# Design review: a nanobody against an Immunity protein 40 domain-containing protein

The target was an Immunity protein 40 domain-containing protein from Bacillota, or possibly one domain of it.

Target sequence: MQDYIVLLGRAGLEYHDKKGIKYFVDSELCMGDEYDEYDYAIYVDSIKRMDSDRNLNNNEKIKIAEKVLFLCKKDGMKPQLFYDK

Starting nanobody, numbered sequentially along the chain: QVQLVESGGALVQPGGSLRLSCAASGFIFNINVYRWYRQAPGKEREWVAGIHIDLNSTSYEDSVEGRFTISRDDARNTVYLQMNSLKPEDTAVYYCAAEDKIGRTRYREYWGQGTQVTVSS

Computed backbone of the complex, before any changes:
Amino acid sequence: MQDYIVLLGRAGLEYHDKKGIKYFVDSELCMGDEYDEYDYAIYVDSIKRMDSDRNLNNNEKIKIAEKVLFLCKKDGMKPQLFYDK
Amino acid sequence: QVQLVESGGALVQPGGSLRLSCAASGFIFNINVYRWYRQAPGKEREWVAGIHIDLNSTSYEDSVEGRFTISRDDARNTVYLQMNSLKPEDTAVYYCAAEDKIGRTRYREYWGQGTQVTVSS
Repeated sequence: MQDYIVLLGRAGLEYHDKKGIKYFVDSELCMGDEYDEYDYAIYVDSIKRMDSDRNLNNNEKIKIAEKVLFLCKKDGMKPQLFYDK
Repeated sequence: QVQLVESGGALVQPGGSLRLSCAASGFIFNINVYRWYRQAPGKEREWVAGIHIDLNSTSYEDSVEGRFTISRDDARNTVYLQMNSLKPEDTAVYYCAAEDKIGRTRYREYWGQGTQVTVSS
């Protein structure tokens, strides 16, 4: 079972892990900044499990964020992680 | 501008250990993140571990957590991946990547050329 992302347009994205668990990740397309090397912002502190009210700890959020970052790169985006959104 | 050089890859038997190094040199502004990735033959490259310096935080992919440890030497701009209890599934080319933060919202990403780790009896 492979993990993947589903872009939600203006509502961020969903990360689907190898166990089929879904996470919401606040994120957004960034345009108009010719000097930055990123075009997609991923907000690490926003990460939530969609089928639970349990808050993720920082290590869980960073782990998911790193997987999302790389999946976005494979889709041809230039993502960057942001903390404290 | 920034060069990353991985070293330490070798052939090792299952259950063995290796320490990979990633040395950064050149015009470094402020490297804040190092990451290790790996790519096995015929597979997609995957994230393995990361260290976020400003957050003083390390993170690991599930299959390596508890076996691999990422660490760094601030004085030498070098990051390490200590790999214990190696399995044949860990066979891959290991790549170091770094984010050099060059402004408040600006960064540059650099990649090394990779080092081969082979776990085989």

All structures and binding changes described here were computed predictions, not measurements.

## Round 1: T105R

When T105R was introduced into the starting nanobody, the predicted complex was far tighter. In CDR3, T105 had only grazed target Y38, whereas arginine made a backbone hydrogen bond with that loop residue and packed against F82 on a target strand. Binder Y107 also gained packing on F82, so the longer side chain may have helped seat CDR3 on this aromatic patch. The variant became the template, the design on which subsequent mutations were made.

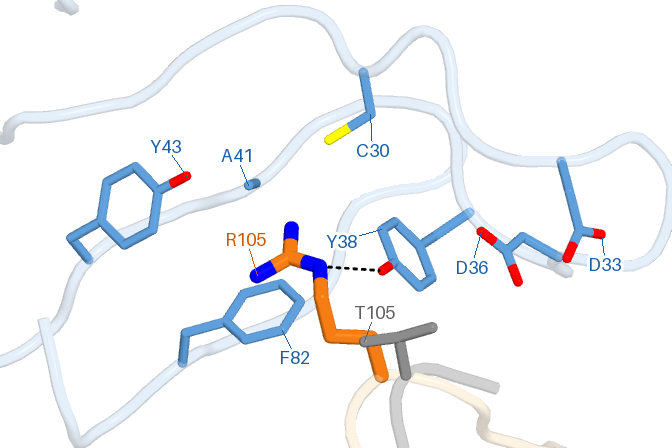
T105R with target Y38, Y43 and F82, showing the old side chain in gray, the new one in orange and target residues in blue. Throughout, dashed lines are the polar contacts of just the one model drawn; the description keeps to bonds found in a majority of the models.

## Round 2: S57K

Predicted binding for S57K showed a large loss relative to the template. S57 in CDR2 had hydrogen-bonded to N59 on a target helix, and with lysine the binder could not be placed reliably. A long, charged side chain may have been a poor fit for this close polar contact. Serine was kept.

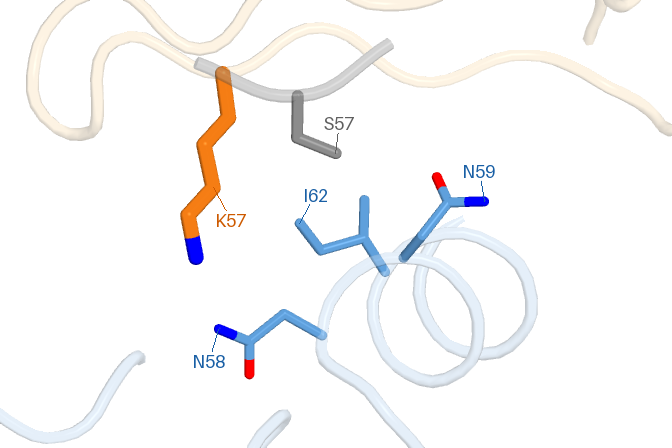
S57K with target N58, N59 and I62.

## Round 3: R108F

In the R108F variant, the binder's modelled hold on the target was much weaker. R108 in CDR3 had rested against target loop residue E37, and the variant gave no dependable binding arrangement. That acidic neighbour probably suited a flexible, positive side chain better than a nonpolar ring. The template was unchanged.

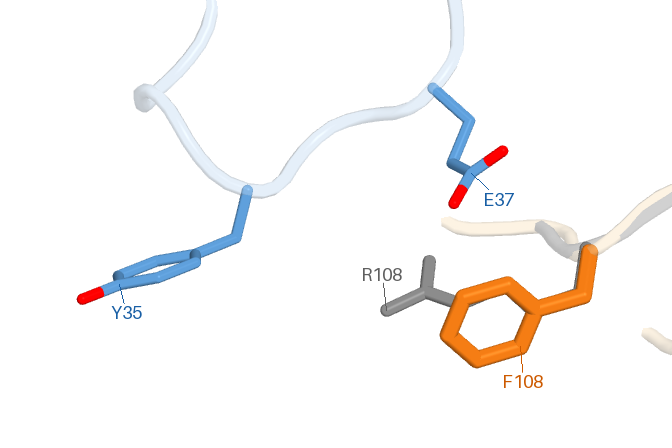
R108F, laid onto the template's pose, with target Y35 and E37.

## Round 4: H52F

H52F gave a worse predicted binder and was dropped. H52 in CDR2 had packed against target I62 and Y83 while hydrogen-bonding to E66 and Y83. Phenylalanine lay against all of them, but its ring could not form those bonds. Binder S59 gained packing on target I62, while binder S57 and E61 lost their links to target N59 and K18, respectively. Added packing apparently did not make up for the polar contacts.

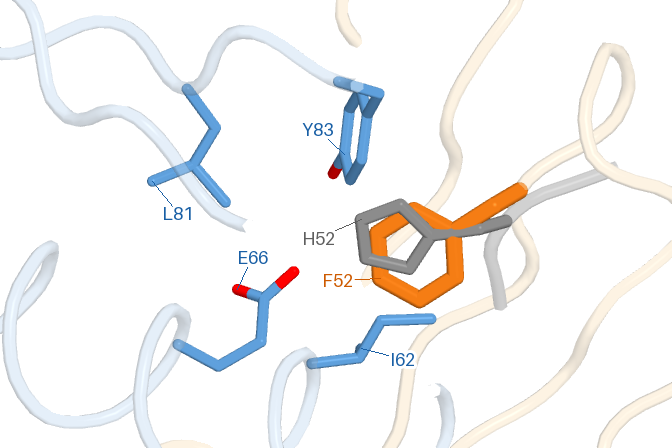
H52F with target I62, E66, L81 and Y83.

## Round 5: R105V

With R105V built in, the nanobody was predicted to be a looser partner. Valine only brushed target Y38 and Q80, giving up the backbone hydrogen bond to Y38 and the packing on F82. Binder Y107 also came off Y38 and F82, and binder E99 lost its hydrogen bond to Q80. A short, branched residue seemed unable to support the surrounding CDR3 contacts, and arginine stayed.

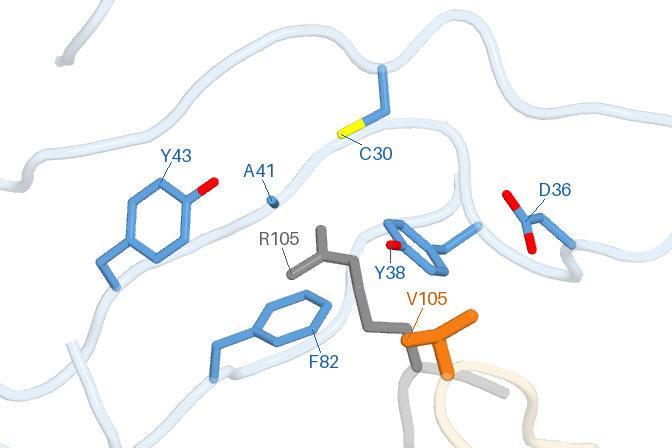
R105V with target Y38, Y43 and F82.

## Round 6: R35I

When R35I was introduced, the computed complex was far weaker. R35 in CDR1 had lain against target helix residues E66 and L69 and formed a salt bridge with E66. Isoleucine yielded no trustworthy complex to inspect. Losing the bridge probably cost more than was gained by removing a positive charge near target K73. The mutation was not kept.

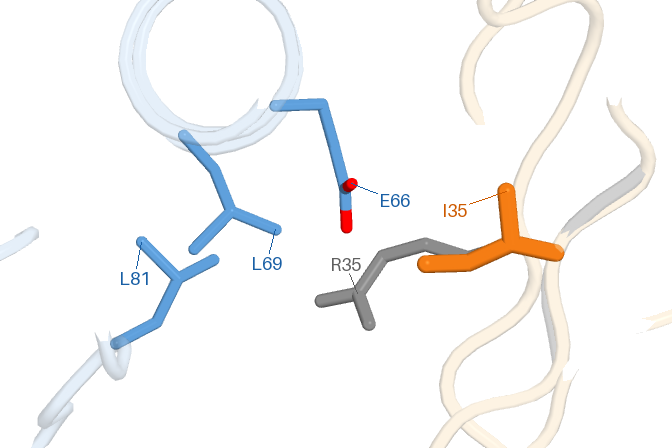
R35I, laid onto the template's pose, with target E66, L69 and L81.

## Round 7: E99S

For E99S, the predicted result was a loss of binding relative to the template. E99 in CDR3 had hydrogen-bonded to target strand residue Q80, which the shorter serine scarcely reached. The like-charge approach of binder R35 to target K73 also disappeared, but glutamate's reach appeared to matter more. E99 was retained.

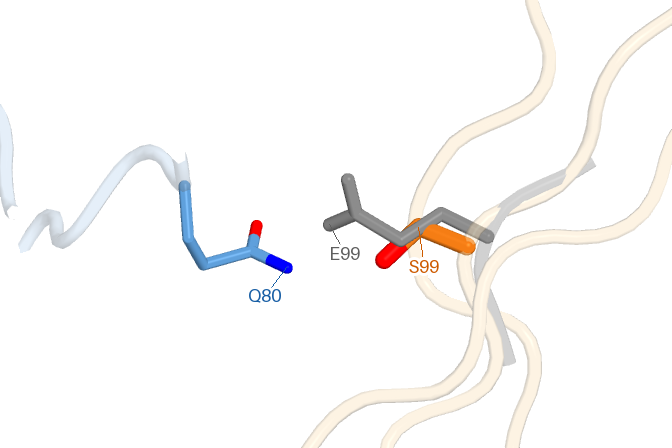
E99S with target Q80.

## Round 8: R105E

In the R105E variant, the binder's predicted grip was weaker. Glutamate still packed against target F82 and made a hydrogen bond to Y38 in place of the backbone one, yet binder Y107 lost its packing on both. Length alone therefore seemed insufficient, and a negative charge may have sat poorly beside the target's acidic loop. The template kept R105.

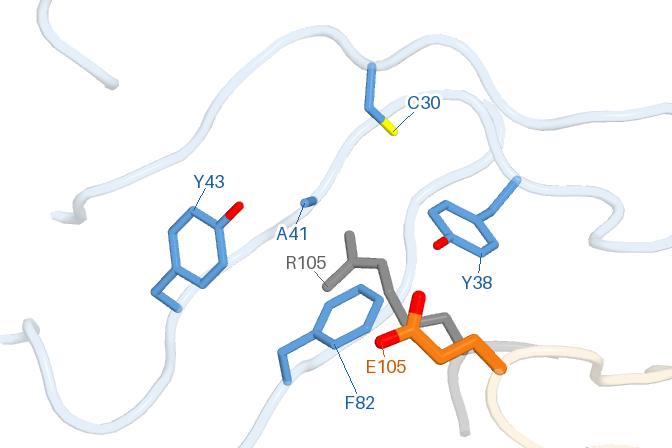
R105E with target Y38, A41, Y43 and F82.

## Round 9: R105A and Y107N

R105A with Y107N made a far worse binder in the prediction, and neither was carried forward. A105 only skimmed target Y38, Q80 and F82. Binder Y107 had packed against all of these, but asparagine retained just Q80. Binder E99 and R108 also lost their contacts with target Q80 and E37, respectively. The smaller side chains probably left the aromatic patch poorly covered, although their separate shares of the loss were unresolved.

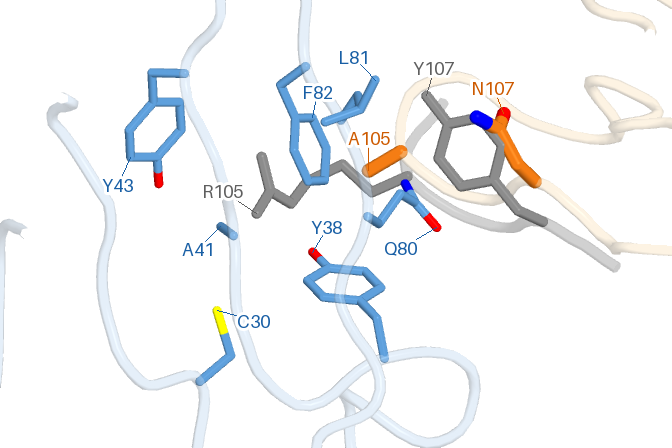
R105A and Y107N with target Y38, Q80 and F82.

## Round 10: R35N

Carrying R35N, the nanobody was expected to be a much looser partner. No credible binding geometry emerged to replace arginine's salt bridge with target E66 and its packing on E66 and L69. Polar asparagine fared as isoleucine had, suggesting that the site needed arginine's charge, its length or both. R35 remained.

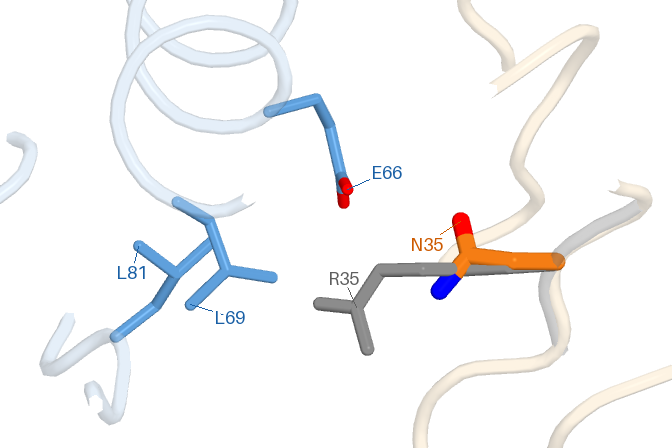
R35N, laid onto the template's pose, with target E66, L69 and L81.

## Round 11: V33H

When V33H was introduced, the modelled complex was weaker. V33 in CDR1 had made only glancing contact with target E66, and histidine formed a hydrogen bond to it. However, binder H52 lost its own bond to E66, suggesting that the histidines competed. The salt bridge from binder E61 to target K18 and the packing of binder Y107 on target Y38 also disappeared. Valine was kept.

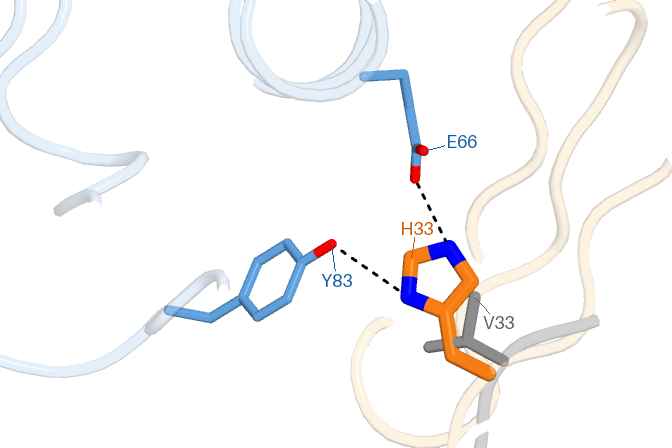
V33H with target E66 and Y83.

## Round 12: L55I and Y107F

Predicted binding for L55I with Y107F showed a gain over the template. In CDR2, L55 had packed against target Y83, whereas isoleucine leaned on helix residue I62. In CDR3, F107 kept the ring's contacts with target Q80 and F82, though not Y38. A better nonpolar fit was plausible, but the contacts did not clearly explain the gain, and neither mutation was tested alone. Both entered the template.

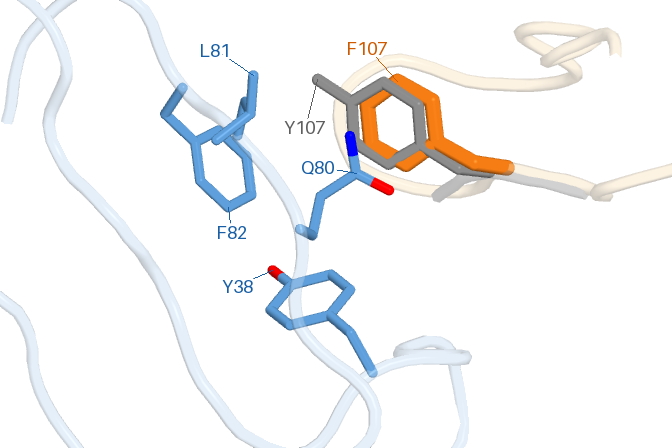
Y107F with target Y38, Q80, L81 and F82.

## Round 13: E109Y

In the E109Y variant, the binder's computed hold was far weaker. E109 in CDR3 had formed a salt bridge with target helix residue K73, and tyrosine left the binder's placement uncertain. The bulky ring may have been hard to accommodate, so the result did not establish that the bridge itself was needed. Glutamate stayed.

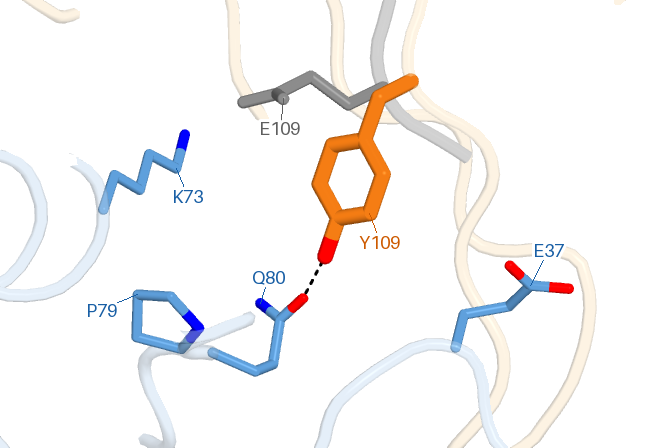
E109Y with target E37, K73, P79 and Q80.

## Round 14: I55R

I55R produced a better predicted binder, which became the template. Isoleucine had packed only against target I62. Arginine kept that contact, added packing on target N58 and Y83, hydrogen-bonded to N58 through both backbone and side chain, and formed a salt bridge with target D45. Binder N32 also gained a hydrogen bond to Y83. Arginine seemed to suit this mixed surface, with its stem covering nonpolar atoms and its tip reaching an acid.

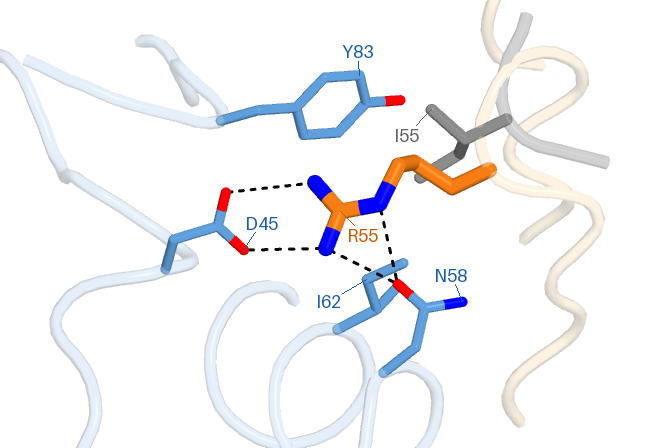
I55R with target D45, N58, I62 and Y83.

## Round 15: S57H and R108L

With S57H and R108L engineered in, the nanobody was a far looser predicted partner. H57 preserved the hydrogen bond to target N59 and added packing on N59 and I62. L108 hardly met target E37, where the template's arginine had both packed and formed a salt bridge.

Also lost were binder N32's hydrogen bond to target Y83, binder R55's backbone bond to target N58, and binder S59's packing on target K63. Crowding in CDR2, the missing charge in CDR3 or both could have been responsible. Neither mutation was kept.

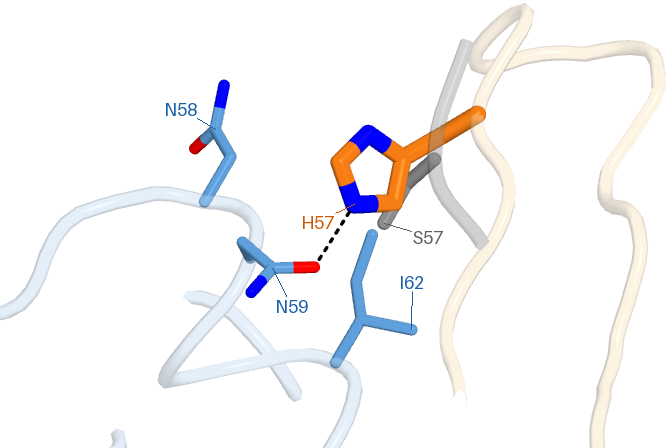
S57H with target N58, N59 and I62.

## Round 16: E109D

When E109D was introduced, the predicted complex was about as tight as before. The shorter aspartate lost the salt bridge to target K73 and made no consistent target contact, while binder R106 gained packing on target Y35. The bridge thus seemed dispensable or replaceable, which pointed to bulk as the likelier problem with E109Y. The template retained E109.

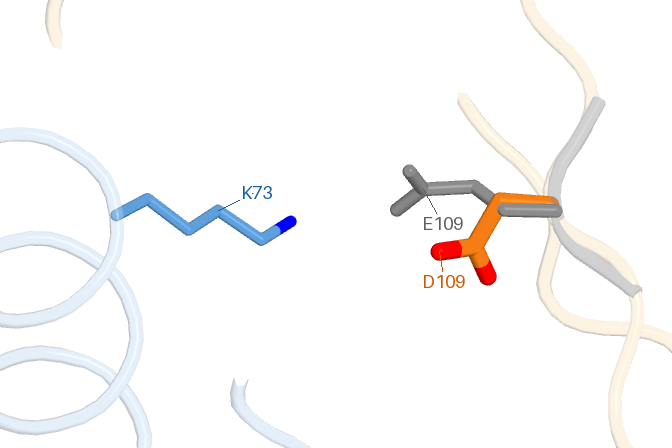
E109D with target K73.

## Round 17: S59Q

For S59Q, computed binding fell far below that of the template. S59 in CDR2 had sat against target helix residue K63, and glutamine gave no reliable model of the complex. There may have been too little room for a longer side chain, although no new contacts were available to confirm this. Serine was retained.

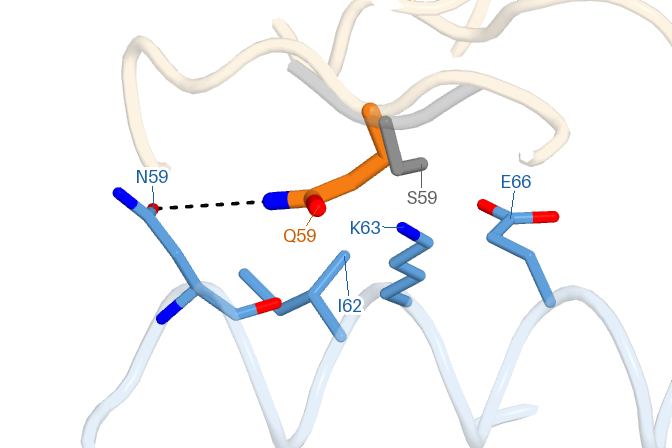
S59Q with target N59, I62, K63 and E66.

## The design with L55R, T105R and Y107F

The best design was the template from round 14, predicted to bind far better than the start. It carried T105R, Y107F and L55R, the last reached by way of isoleucine.

Final sequence: QVQLVESGGALVQPGGSLRLSCAASGFIFNINVYRWYRQAPGKEREWVAGIHIDRNSTSYEDSVEGRFTISRDDARNTVYLQMNSLKPEDTAVYYCAAEDKIGRRRFREYWGQGTQVTVSS

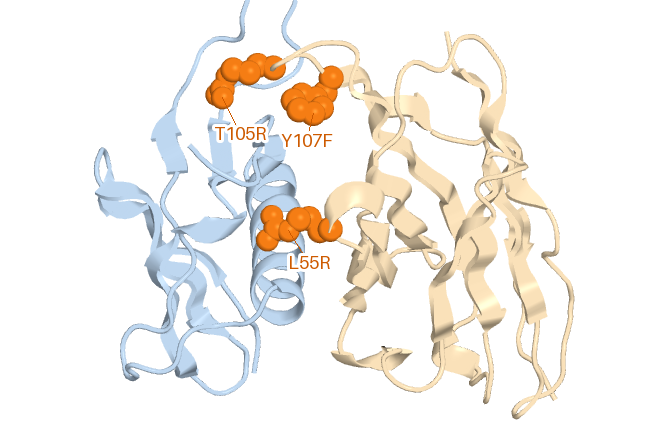
The whole final complex, with the target in pale blue, the binder in pale orange and the side chains changed by L55R, T105R and Y107F as orange spheres.

## What this target wanted from a binder

At the target's Y38, Q80 and F82 patch, the predictions favored arginine at binder position 105, an aromatic ring at 107 and glutamate at 99. F107 packed across this whole patch in the final complex, including Y38. Nearby, binder R108 complemented target E37.

Along the target's helical face, the predictions favored binder R35 paired with target E66, and binder H52 hydrogen-bonded to target E66 and Y83. Binder position 55 did best with arginine spanning target D45, N58, I62 and Y83, while positions 57 and 59 did best with small serines. The framework also contributed contacts, though none was tested by mutation. Its Y37 and W47 covered target F70, and its acidic E44, E61, D62 and E65 paired with target lysines.

The predictions argued against short or acidic residues at binder position 105, shorter neutral residues at 35 or 99, nonpolar replacements at 52 or 108, and added bulk at 33, 57, 59 or 109. Position 109 tolerated either acid. Overall, they favored long, positive side chains where these could both pack and make polar contacts without displacing the bonds of their neighbours.